# Editing a nanobody against a bacterial HMA domain protein

The target is a bacterial protein containing an HMA (heavy-metal-associated) domain, and the sequence used here may be only one domain of it. The site is a surface of β-strands and neighboring loops, together with a stretch near the C-terminus that is modelled as helical.

Target sequence: MTKYTLVVDGMMCGMCESHVNDAVRKAFPVKKVTSSHSRKQTVVVAEEPIDEARLRQVIDATGYTVQSVSCEPYEKKGLFSWGK

The binder is a nanobody of 123 residues, whose starting version cannot be placed on the target with confidence.

Starting nanobody: QVQLVETGGGLVQAGGSLRLSCVASGGTDGIDAMGWFRQAPGKERDFVAGIDVILEDPYYQDSVKGRFTISRDNAKNTVYLQMNSLKPEDTAVYYCKALVQISPRRPEYEDVWGRGTLVTVSS

The predicted pose of the binder on its target:
């Protein structure tokens, strides 16, 4: 799985968060998407890699601005094995 | 910096129950996972249970499966460990751990630990 972390500017409330999440779900086969207006962050987890440029375009089209995108492999066991 | 505070430890008889709480504060936005570890006297700190904050999937050490339940508050700042059917071998200092993404721009992580709460299970 791949985790995408996006810095998203312009979300002001929970409804803004839902608009971003819905746009991502409509455009991509994601396993999970969550957004936080207080963190200016959207997190997307997908089984298969997503085109970052298209992901940015989809979110920008909602009226909010993607300031950065990063990605990493997402492994559940690694989260609890970190530091061993 | 993220800070973790555990509560709920104490003395309980075998077969009893305790509920541990871990409250996170100070920049909690970057927390990717939270969980519980324990350290019995003379032993290394061992994993007990954890929860993936993003996928909301719980994980358990085999020895506590079916007896312990990890859960998270909807506010996403508190993680609980419900410990049922407690045994003397569950006696330990229980530590909360958080895996924190340091920057929203890069996949860099830090381990944050609480101070621990003592659980003593008497026979």
């Amino acid at each position: 799985m791949t985790k995408y972390t996006l810095v998203v500017d312009g979300m002001m409330c929970g409804m803004c968060e839902s608009h971003v999440n819905d746009a991502v779900r409509k455009a991509f086969p994601v396993k999970k998407v969550t957004s936080s207006h207080s963190r200016k962050q959207t997190v997307v987890v997908a089984e298969e890699p997503i085109d970052e440029a298209r992901l940015r375009q989809v979110i920008d089209a909602t009226g909010y601005t993607v300031q950065s995108v990063s990605c990493e492999p997402y492994e559940k066991k690694g989260l609890f094995s970190w530091g061993k | 910096q993220v800070q973790l505070v555990e509560t709920g430890g104490g003395l309980v008889q075998a077969g009893g129950s305790l509920r541990l709480s871990c409250v996170a504060s100070g920049g909690t936005d970057g927390i990717d996972a939270m969980g519980w570890f324990r350290q019995a006297p003379g032993k290394e700190r061992d994993f007990v249970a954890g929860i993936d904050v993003i996928l909301e999937d719980p994980y358990y050490q085999d020895s506590v499966k079916g007896r312990f339940t990890i859960s998270r508050d909807n506010a996403k700042n508190t993680v609980y460990l419900q410990m049922n059917s407690l045994k003397p071998e569950d006696t330990a200092v229980y530590y909360c751990k958080a895996l924190v993404q340091i920057s929203p721009r890069r996949p860099e992580y830090e381990d944050v630990w609480g101070r621990g709460t003592l659980v003593t299970v008497s026979s």

Numbering runs sequentially along each chain and follows no antibody scheme. Every structure and binding effect described here is a computed prediction, not a measurement. Each round edits the incumbent, the best design so far, and is compared with it.

## Round 1

Gly35→Asp/Ile54→Val is predicted to be damaging. The first edit puts a charge where the binder's CDR1 had no side chain, and the second trims a methyl group from CDR2. Neither design has a reliable pose, so contacts cannot explain the loss. The starting design remains the incumbent.

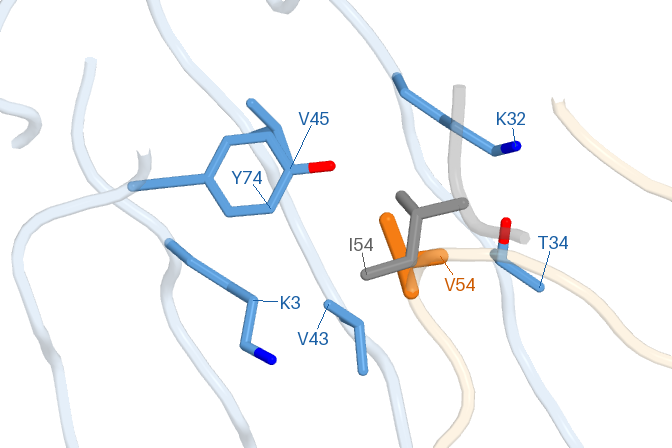
Ile54→Val near target Lys3, Lys32, Val45 and Tyr74, with the old side chain in gray, the new one in orange and the target's residues in blue. The close-ups each come from a single predicted structure, whose polar contacts are dashed; the discussion ignores those that don't recur across predictions.

## Round 2

Ile51→Ala/Tyr59→Phe/Gln101→Glu comes out behind in the prediction and is dropped. The binder's CDR2 loses hydrophobic bulk and a hydroxyl, while CDR3 trades an amide for an acid. With the placement still uncertain, the cost cannot be traced to any of them.

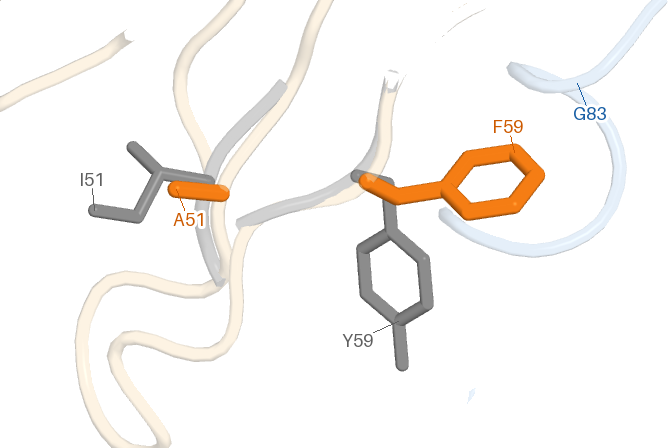
Tyr59→Phe and Ile51→Ala with target Gly83, the old binder laid onto the new pose.

## Round 3

Tyr59→Trp/Arg105→Leu/Asp111→Ile is predicted to be tolerated. The edits enlarge a ring in the binder's CDR2 and replace two charged CDR3 residues with hydrophobic ones. This extra nonpolar surface does not produce a trustworthy pose, and the incumbent stays.

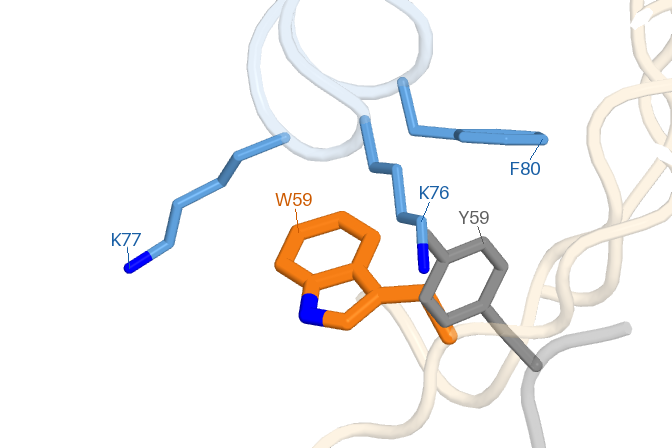
Tyr59→Trp with target Lys76, Lys77 and Phe80.

## Round 4

Asp29→Tyr/Asp52→Asn comes out level with the incumbent. The binder sheds a negative charge from each of CDR1 and CDR2, but its position on the target remains unresolved. Neither edit is kept.

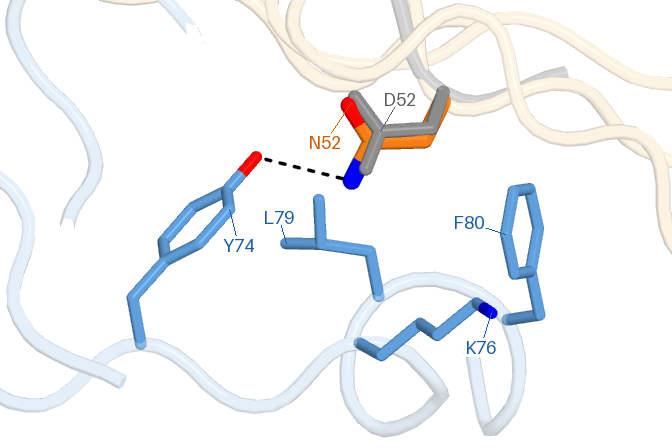
Asp52→Asn with target Tyr74, Lys76, Leu79 and Phe80.

## Round 5

Asp52→Asn/Tyr59→Phe is computed to be neutral. This time the model does give readable contacts for CDR2: binder Asn52 hydrogen-bonds to target Tyr74, and binder Phe59 rests against target Phe80. An amide suits a tyrosine partner and aromatic rings pack well together, but a plausible contact need not bring a predicted gain. The incumbent is unchanged.

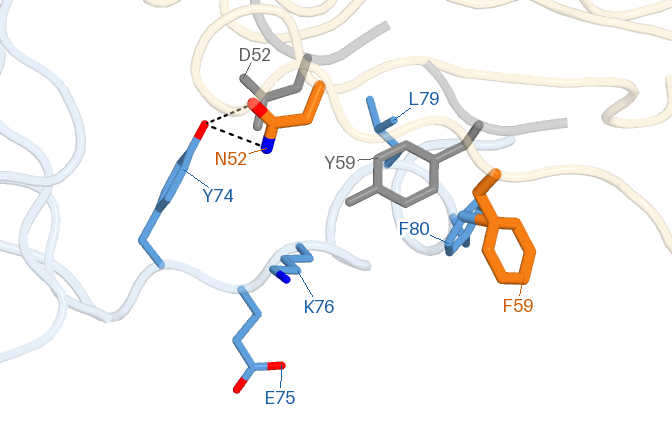
Asp52→Asn and Tyr59→Phe with target Tyr74, Lys76, Leu79 and Phe80.

## Round 6

The prediction finds Ile54→Val/Tyr109→Arg tolerated. The shorter CDR2 side chain from round 1 returns, now paired with a swap of ring for positive charge in the binder's CDR3. No dependable pose shows why this combination fares differently, and it is not carried forward.

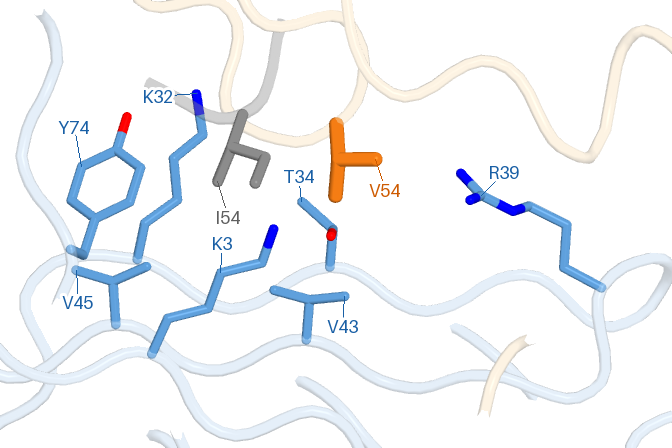
Ile54→Val with target Lys3, Lys32, Val45 and Tyr74.

## Round 7

With Asp29→Val/Gly30→Pro/Tyr59→Lys, the nanobody is expected to be a weaker binder. Proline restricts a CDR1 backbone that glycine left flexible, and the other edits remove an acid from CDR1 and a ring from CDR2. Any of these might matter, but the pose is too uncertain to say. The edits are discarded.

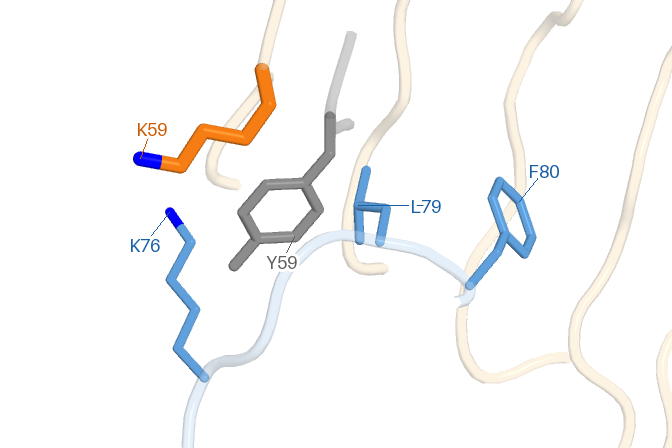
Tyr59→Lys with target Lys76, Leu79 and Phe80.

## Round 8

Leu55→Asp/Arg105→Glu is computed to be unfavorable. Acids replace a hydrophobic residue in the binder's CDR2 and a basic one in CDR3. The site has several lysines, yet added negative charge does not help here, and there are no reliable contacts to explain why. The incumbent holds.

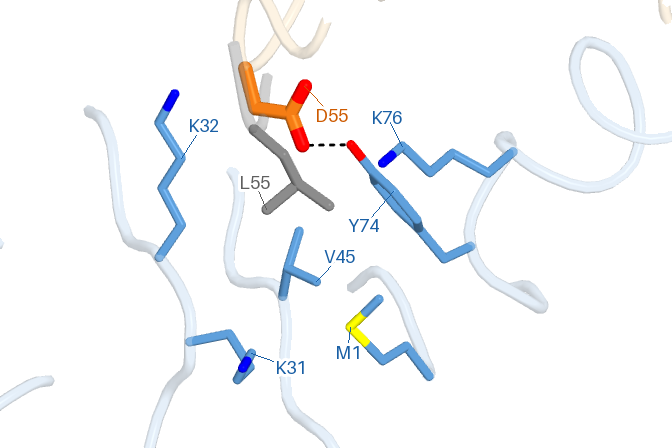
Leu55→Asp with target Met1, Lys31, Lys32, Val45 and Tyr74.

## Round 9

Ile54→Asn/Arg105→Pro/Tyr109→Trp is predicted to be damaging. A hydrophobic position in the binder's CDR2 turns polar, while CDR3 gains a backbone constraint and a larger ring. The model again settles on no placement, leaving the cause open, and the edits are dropped.

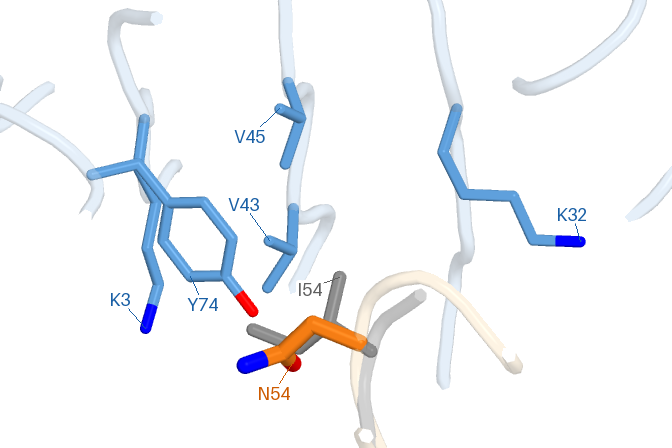
Ile54→Asn with target Lys3, Lys32, Val45 and Tyr74.

## Round 10

Asp52→Pro/Leu55→Ile/Asp111→Glu makes no clear difference in the prediction. The proline stiffens the binder's CDR2, while the other edits preserve side-chain character and alter branching or length. The pose remains undefined, and the starting design is still the incumbent.

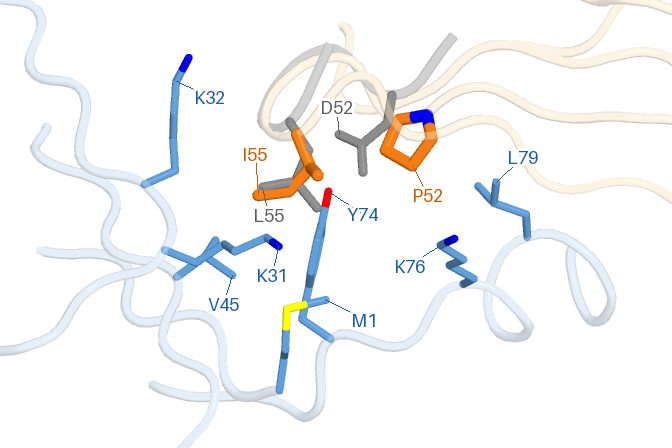
Leu55→Ile and Asp52→Pro with target Met1, Val45, Tyr74 and Lys76.

## Round 11

Asp57→Trp/Arg106→Gly is predicted to be advantageous. Where the incumbent had no settled pose, binder Trp57 in CDR2 now packs against target Met1 and Lys76. Binder Gly106 in CDR3 only grazes target Thr5 and Ser70.

A broad indole ring suits both methionine and the hydrocarbon stem of lysine, so Trp57 plausibly serves as an anchor. Removing the arginine may also let CDR3 approach the strands, and this round cannot separate the two effects. Both edits enter the incumbent.

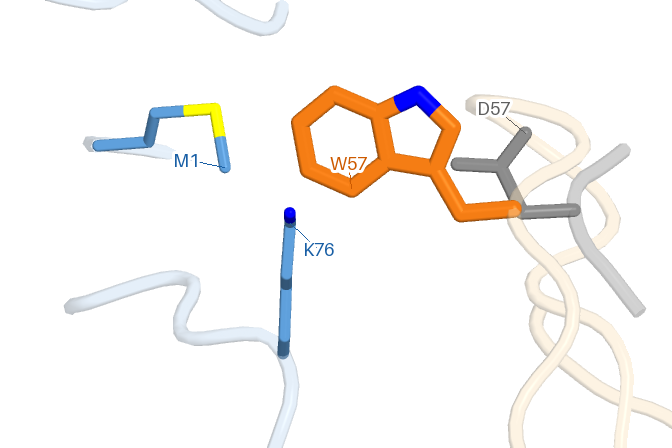
Asp57→Trp with target Met1 and Lys76.

## Round 12

Ala33→Arg/Pro58→Thr comes out ahead in the prediction. In the binder's CDR1, Ala33 packed only against target Trp82. Arg33 keeps that contact, reaches Leu79 and hydrogen-bonds to the backbone of Gly78. Its long stem and polar tip seem well matched to a helix that offers both hydrophobic side chains and an accessible backbone. In CDR2, Thr58 brushes target Lys76 and Leu79, where proline had no steady contact.

Elsewhere, binder Phe37 moves from target Trp82 to Gly83, and its framework neighbor Phe47 joins it there. Binder Ile54 gains target Lys3, while Gln101 loses its hydrogen bond to that lysine and Tyr59 leaves target Lys76. Arg33 offers the clearer explanation, though it is not tested alone. Both edits are kept.

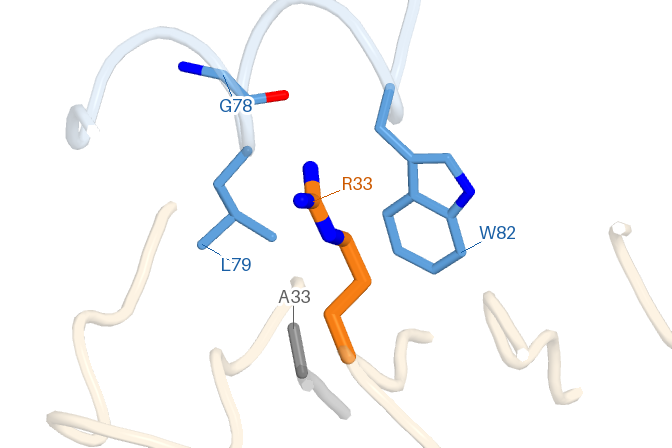
Ala33→Arg with target Gly78, Leu79 and Trp82.

## Round 13

Asp29→Trp/Trp57→Tyr/Arg105→Leu is computed to be unfavorable. Binder Asp29 had hydrogen-bonded to target Ser36 and Ser38 and packed against Arg39; tryptophan exchanges all this for a backbone hydrogen bond to Gln41. Binder Trp57 had covered target Met1, Tyr74, Glu75 and Lys76. The smaller tyrosine retains only Lys76 and adds a hydrogen bond to Lys31.

In CDR3, Leu105 preserves the backbone bond to target Ser70 and extends its packing from Val7 to Thr5 and Ser68. Binder Leu55, however, loses its backbone bond to target Tyr74. The losses around positions 29 and 57 probably outweigh the new contacts, and the incumbent stays.

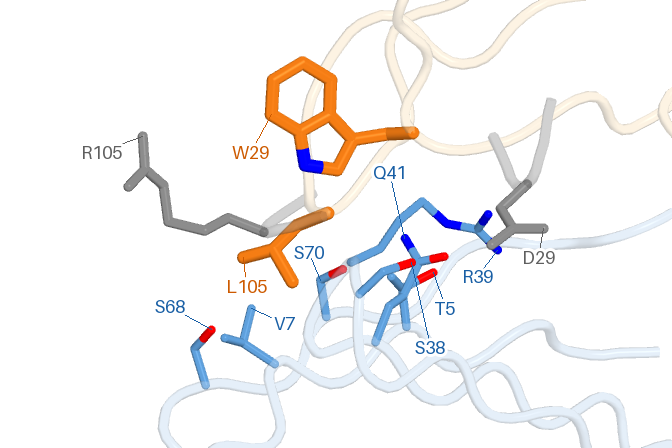
Arg105→Leu and Asp29→Trp with target Thr5, Val7, Arg39, Gln41 and Ser70.

## Round 14

Gly30→Gln/Glu108→Arg is predicted to be tolerated. Binder Gln30 in CDR1 packs against target Arg39, which glycine scarcely reached, and binder Thr58 gains a backbone hydrogen bond to target Lys76. Position 108 in CDR3 has no steady target contact with either charge. The added contacts bring no net gain, so neither edit is retained from this round.

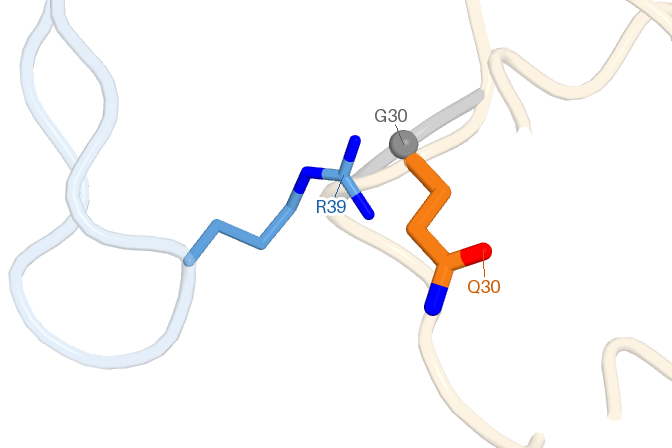
Gly30→Gln with target Arg39.

## Round 15

Arg33→His/Pro104→Ala/Tyr109→Ala yields what is expected to be a weaker binder. The shorter His33 still meets target Trp82 but gives up Leu79 and the bond to Gly78. Binder Ala104 packs against target Gln41 as proline did. Ala109 makes no steady contact, whereas the tyrosine had hydrogen-bonded to target Lys3 and Glu72.

The pose shifts, and binder Asp32 loses its salt bridge with target Lys3. Shortening side chains on both the helix and the strands may be what lets the binder slip, although the edits cannot be judged separately. All are dropped.

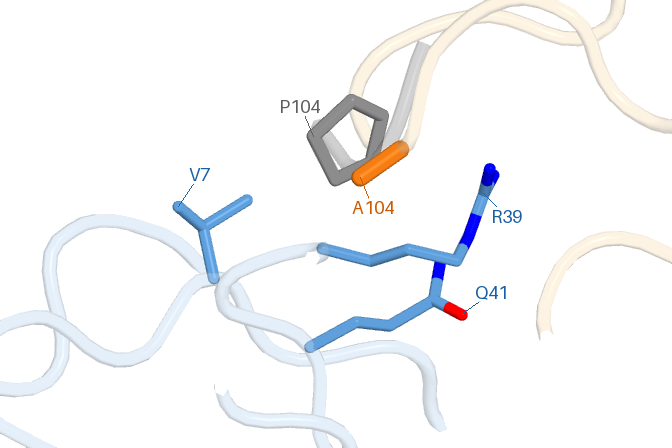
Pro104→Ala with target Val7, Arg39 and Gln41.

## Round 16

Ile54→Val/Leu55→Ile comes out behind in the prediction. In the binder's CDR2, Val54 keeps target Lys32 and Val45 but no longer reaches Lys3 or Tyr74. Ile55 still packs against target Tyr74, but trades Met1 for Lys31 and Lys32 and loses the backbone hydrogen bond to Tyr74.

These conservative edits suggest that reach and branching matter on this patch. Each appeared in a neutral combination in round 6 or 10, though, before the pose was established, so the cost may depend on this pose or this pairing. The incumbent is retained.

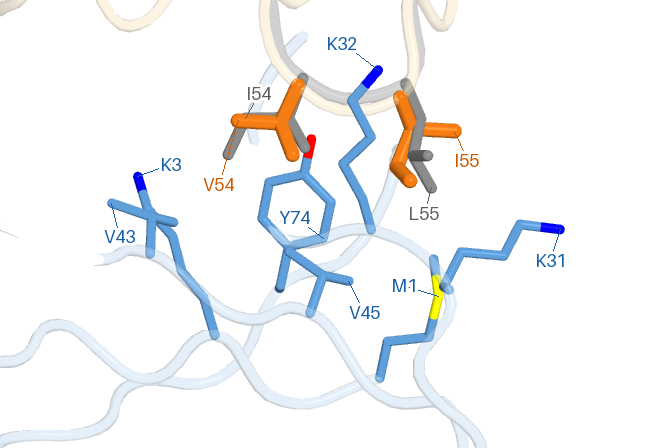
Leu55→Ile and Ile54→Val with target Met1, Lys3, Lys32, Val45 and Tyr74.

## Round 17

Pro107→Ile/Tyr109→Leu is computed to be neutral. In the binder's CDR3, position 107 moves its packing from target Glu72 to Ser70, and Leu109 loses the tyrosine's hydrogen bonds to Lys3 and Glu72. Binder Arg33 also loses its bond to target Gly78, while Phe47 shifts from Gly83 to Trp82.

The contacts do not explain why these losses cost so little. They do caution against blaming round 15 on Tyr109 or the Gly78 bond alone. The edits are not kept.

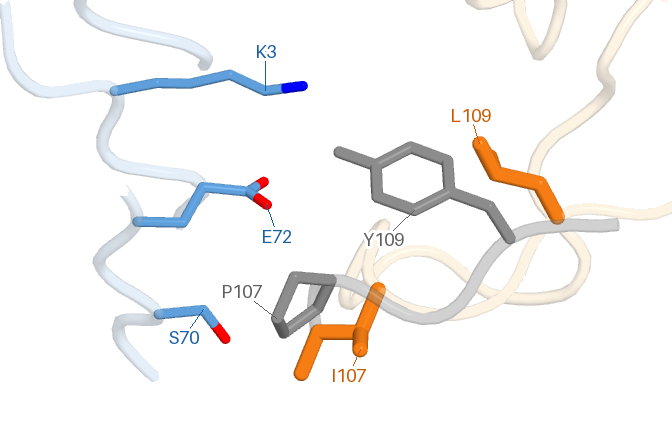
Tyr109→Leu and Pro107→Ile with target Lys3, Ser70 and Glu72.

## Round 18

Gly30→Gln/Val53→Leu/Arg105→Ala is computed to be favorable. Binder Gln30 again packs against target Arg39, while position 53 in CDR2 has no steady contact before or after. Ala105 gives up packing on target Val7 but keeps the bond to Ser70, which uses the binder's backbone and needs no long side chain.

Other binder residues adjust. Arg33 now packs against target Gly78, Lys97 hydrogen-bonds to the backbone of Trp82, and Gln101 bonds to Thr5, while Ile54 leaves Val45 and Leu55 loses its backbone bond to Tyr74. Since Gln30 brought no gain with a different partner in round 14, the benefit may lie in how the other edits reseat the loops. All three join the incumbent.

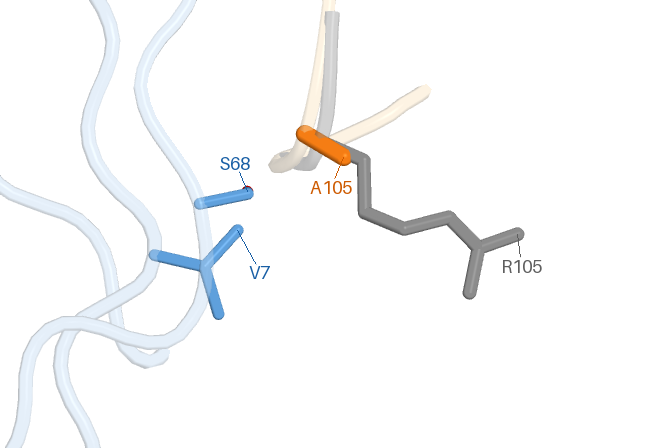
Arg105→Ala with target Val7 and Ser68.

## Round 19

Gln30→Gly/Asp32→Glu/Trp57→Asp is predicted to be damaging. Binder Gly30 barely reaches target Arg39, while Glu32 preserves the salt bridge with target Lys3. Binder Asp57 abandons the tryptophan's packing on Met1, Tyr74 and Glu75 and only skims Lys76. Binder Asp29 and Arg33 also lose their hydrogen bonds to target Ser36 and Gly78.

Losing the indole is the likeliest cause, which agrees with rounds 11 and 13, though position 57 never changes alone. The incumbent stands.

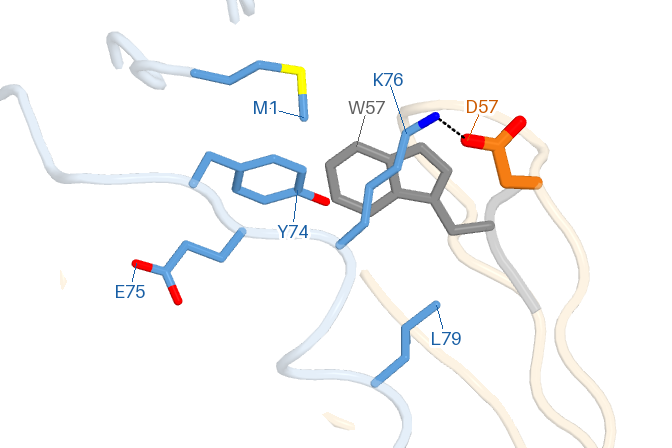
Trp57→Asp with target Met1, Tyr74, Glu75 and Lys76.

## The final design and what the target wants

The best design is the incumbent from round 18, carrying Gly30→Gln/Ala33→Arg/Val53→Leu/Asp57→Trp/Pro58→Thr/Arg105→Ala/Arg106→Gly. It comes out far ahead of the start in the prediction, and its interface is modelled with confidence.

Final nanobody: QVQLVETGGGLVQAGGSLRLSCVASGGTDQIDRMGWFRQAPGKERDFVAGIDLILEWTYYQDSVKGRFTISRDNAKNTVYLQMNSLKPEDTAVYYCKALVQISPAGPEYEDVWGRGTLVTVSS

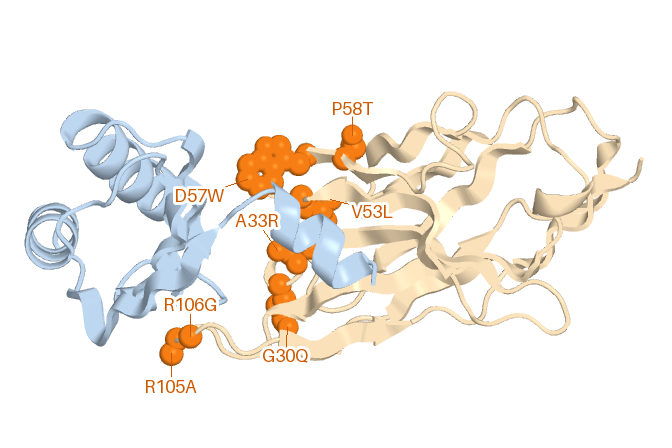
The whole final complex, with the target in pale blue, the binder in pale orange and the side chains that differ from the start as orange spheres.

The predictions favor a large aromatic residue at binder position 57, spread over target Met1, Tyr74, Glu75 and Lys76. Beside it, they favor keeping hydrophobic Ile54 and Leu55 against target Tyr74, to which binder Asp52 hydrogen-bonds. On the target's helix, they favor a long side chain with a polar tip at binder position 33, reaching Gly78, Leu79 and Trp82. Binder Tyr59, Lys97, Leu99, Asp111 and the framework's Phe37 and Phe47 complete the contacts with that helix.

On the strands and loops, the favored contacts are more polar. An acid at binder position 32 pairs with target Lys3, Asp29 bonds to Ser36, Gln30 rests on Arg39, and Gln101 bonds to Thr5 and Gln41. Small residues suffice at binder positions 105 and 106, with the backbone of 105 holding target Ser70. Binder Tyr109 links target Lys3 and Glu72 but appears replaceable.

The predictions argue against shrinking binder positions 57 or 33, reshaping 54 and 55 together, or making either of that pair polar. Because every round combines edits, these preferences remain inferences from the pattern across designs.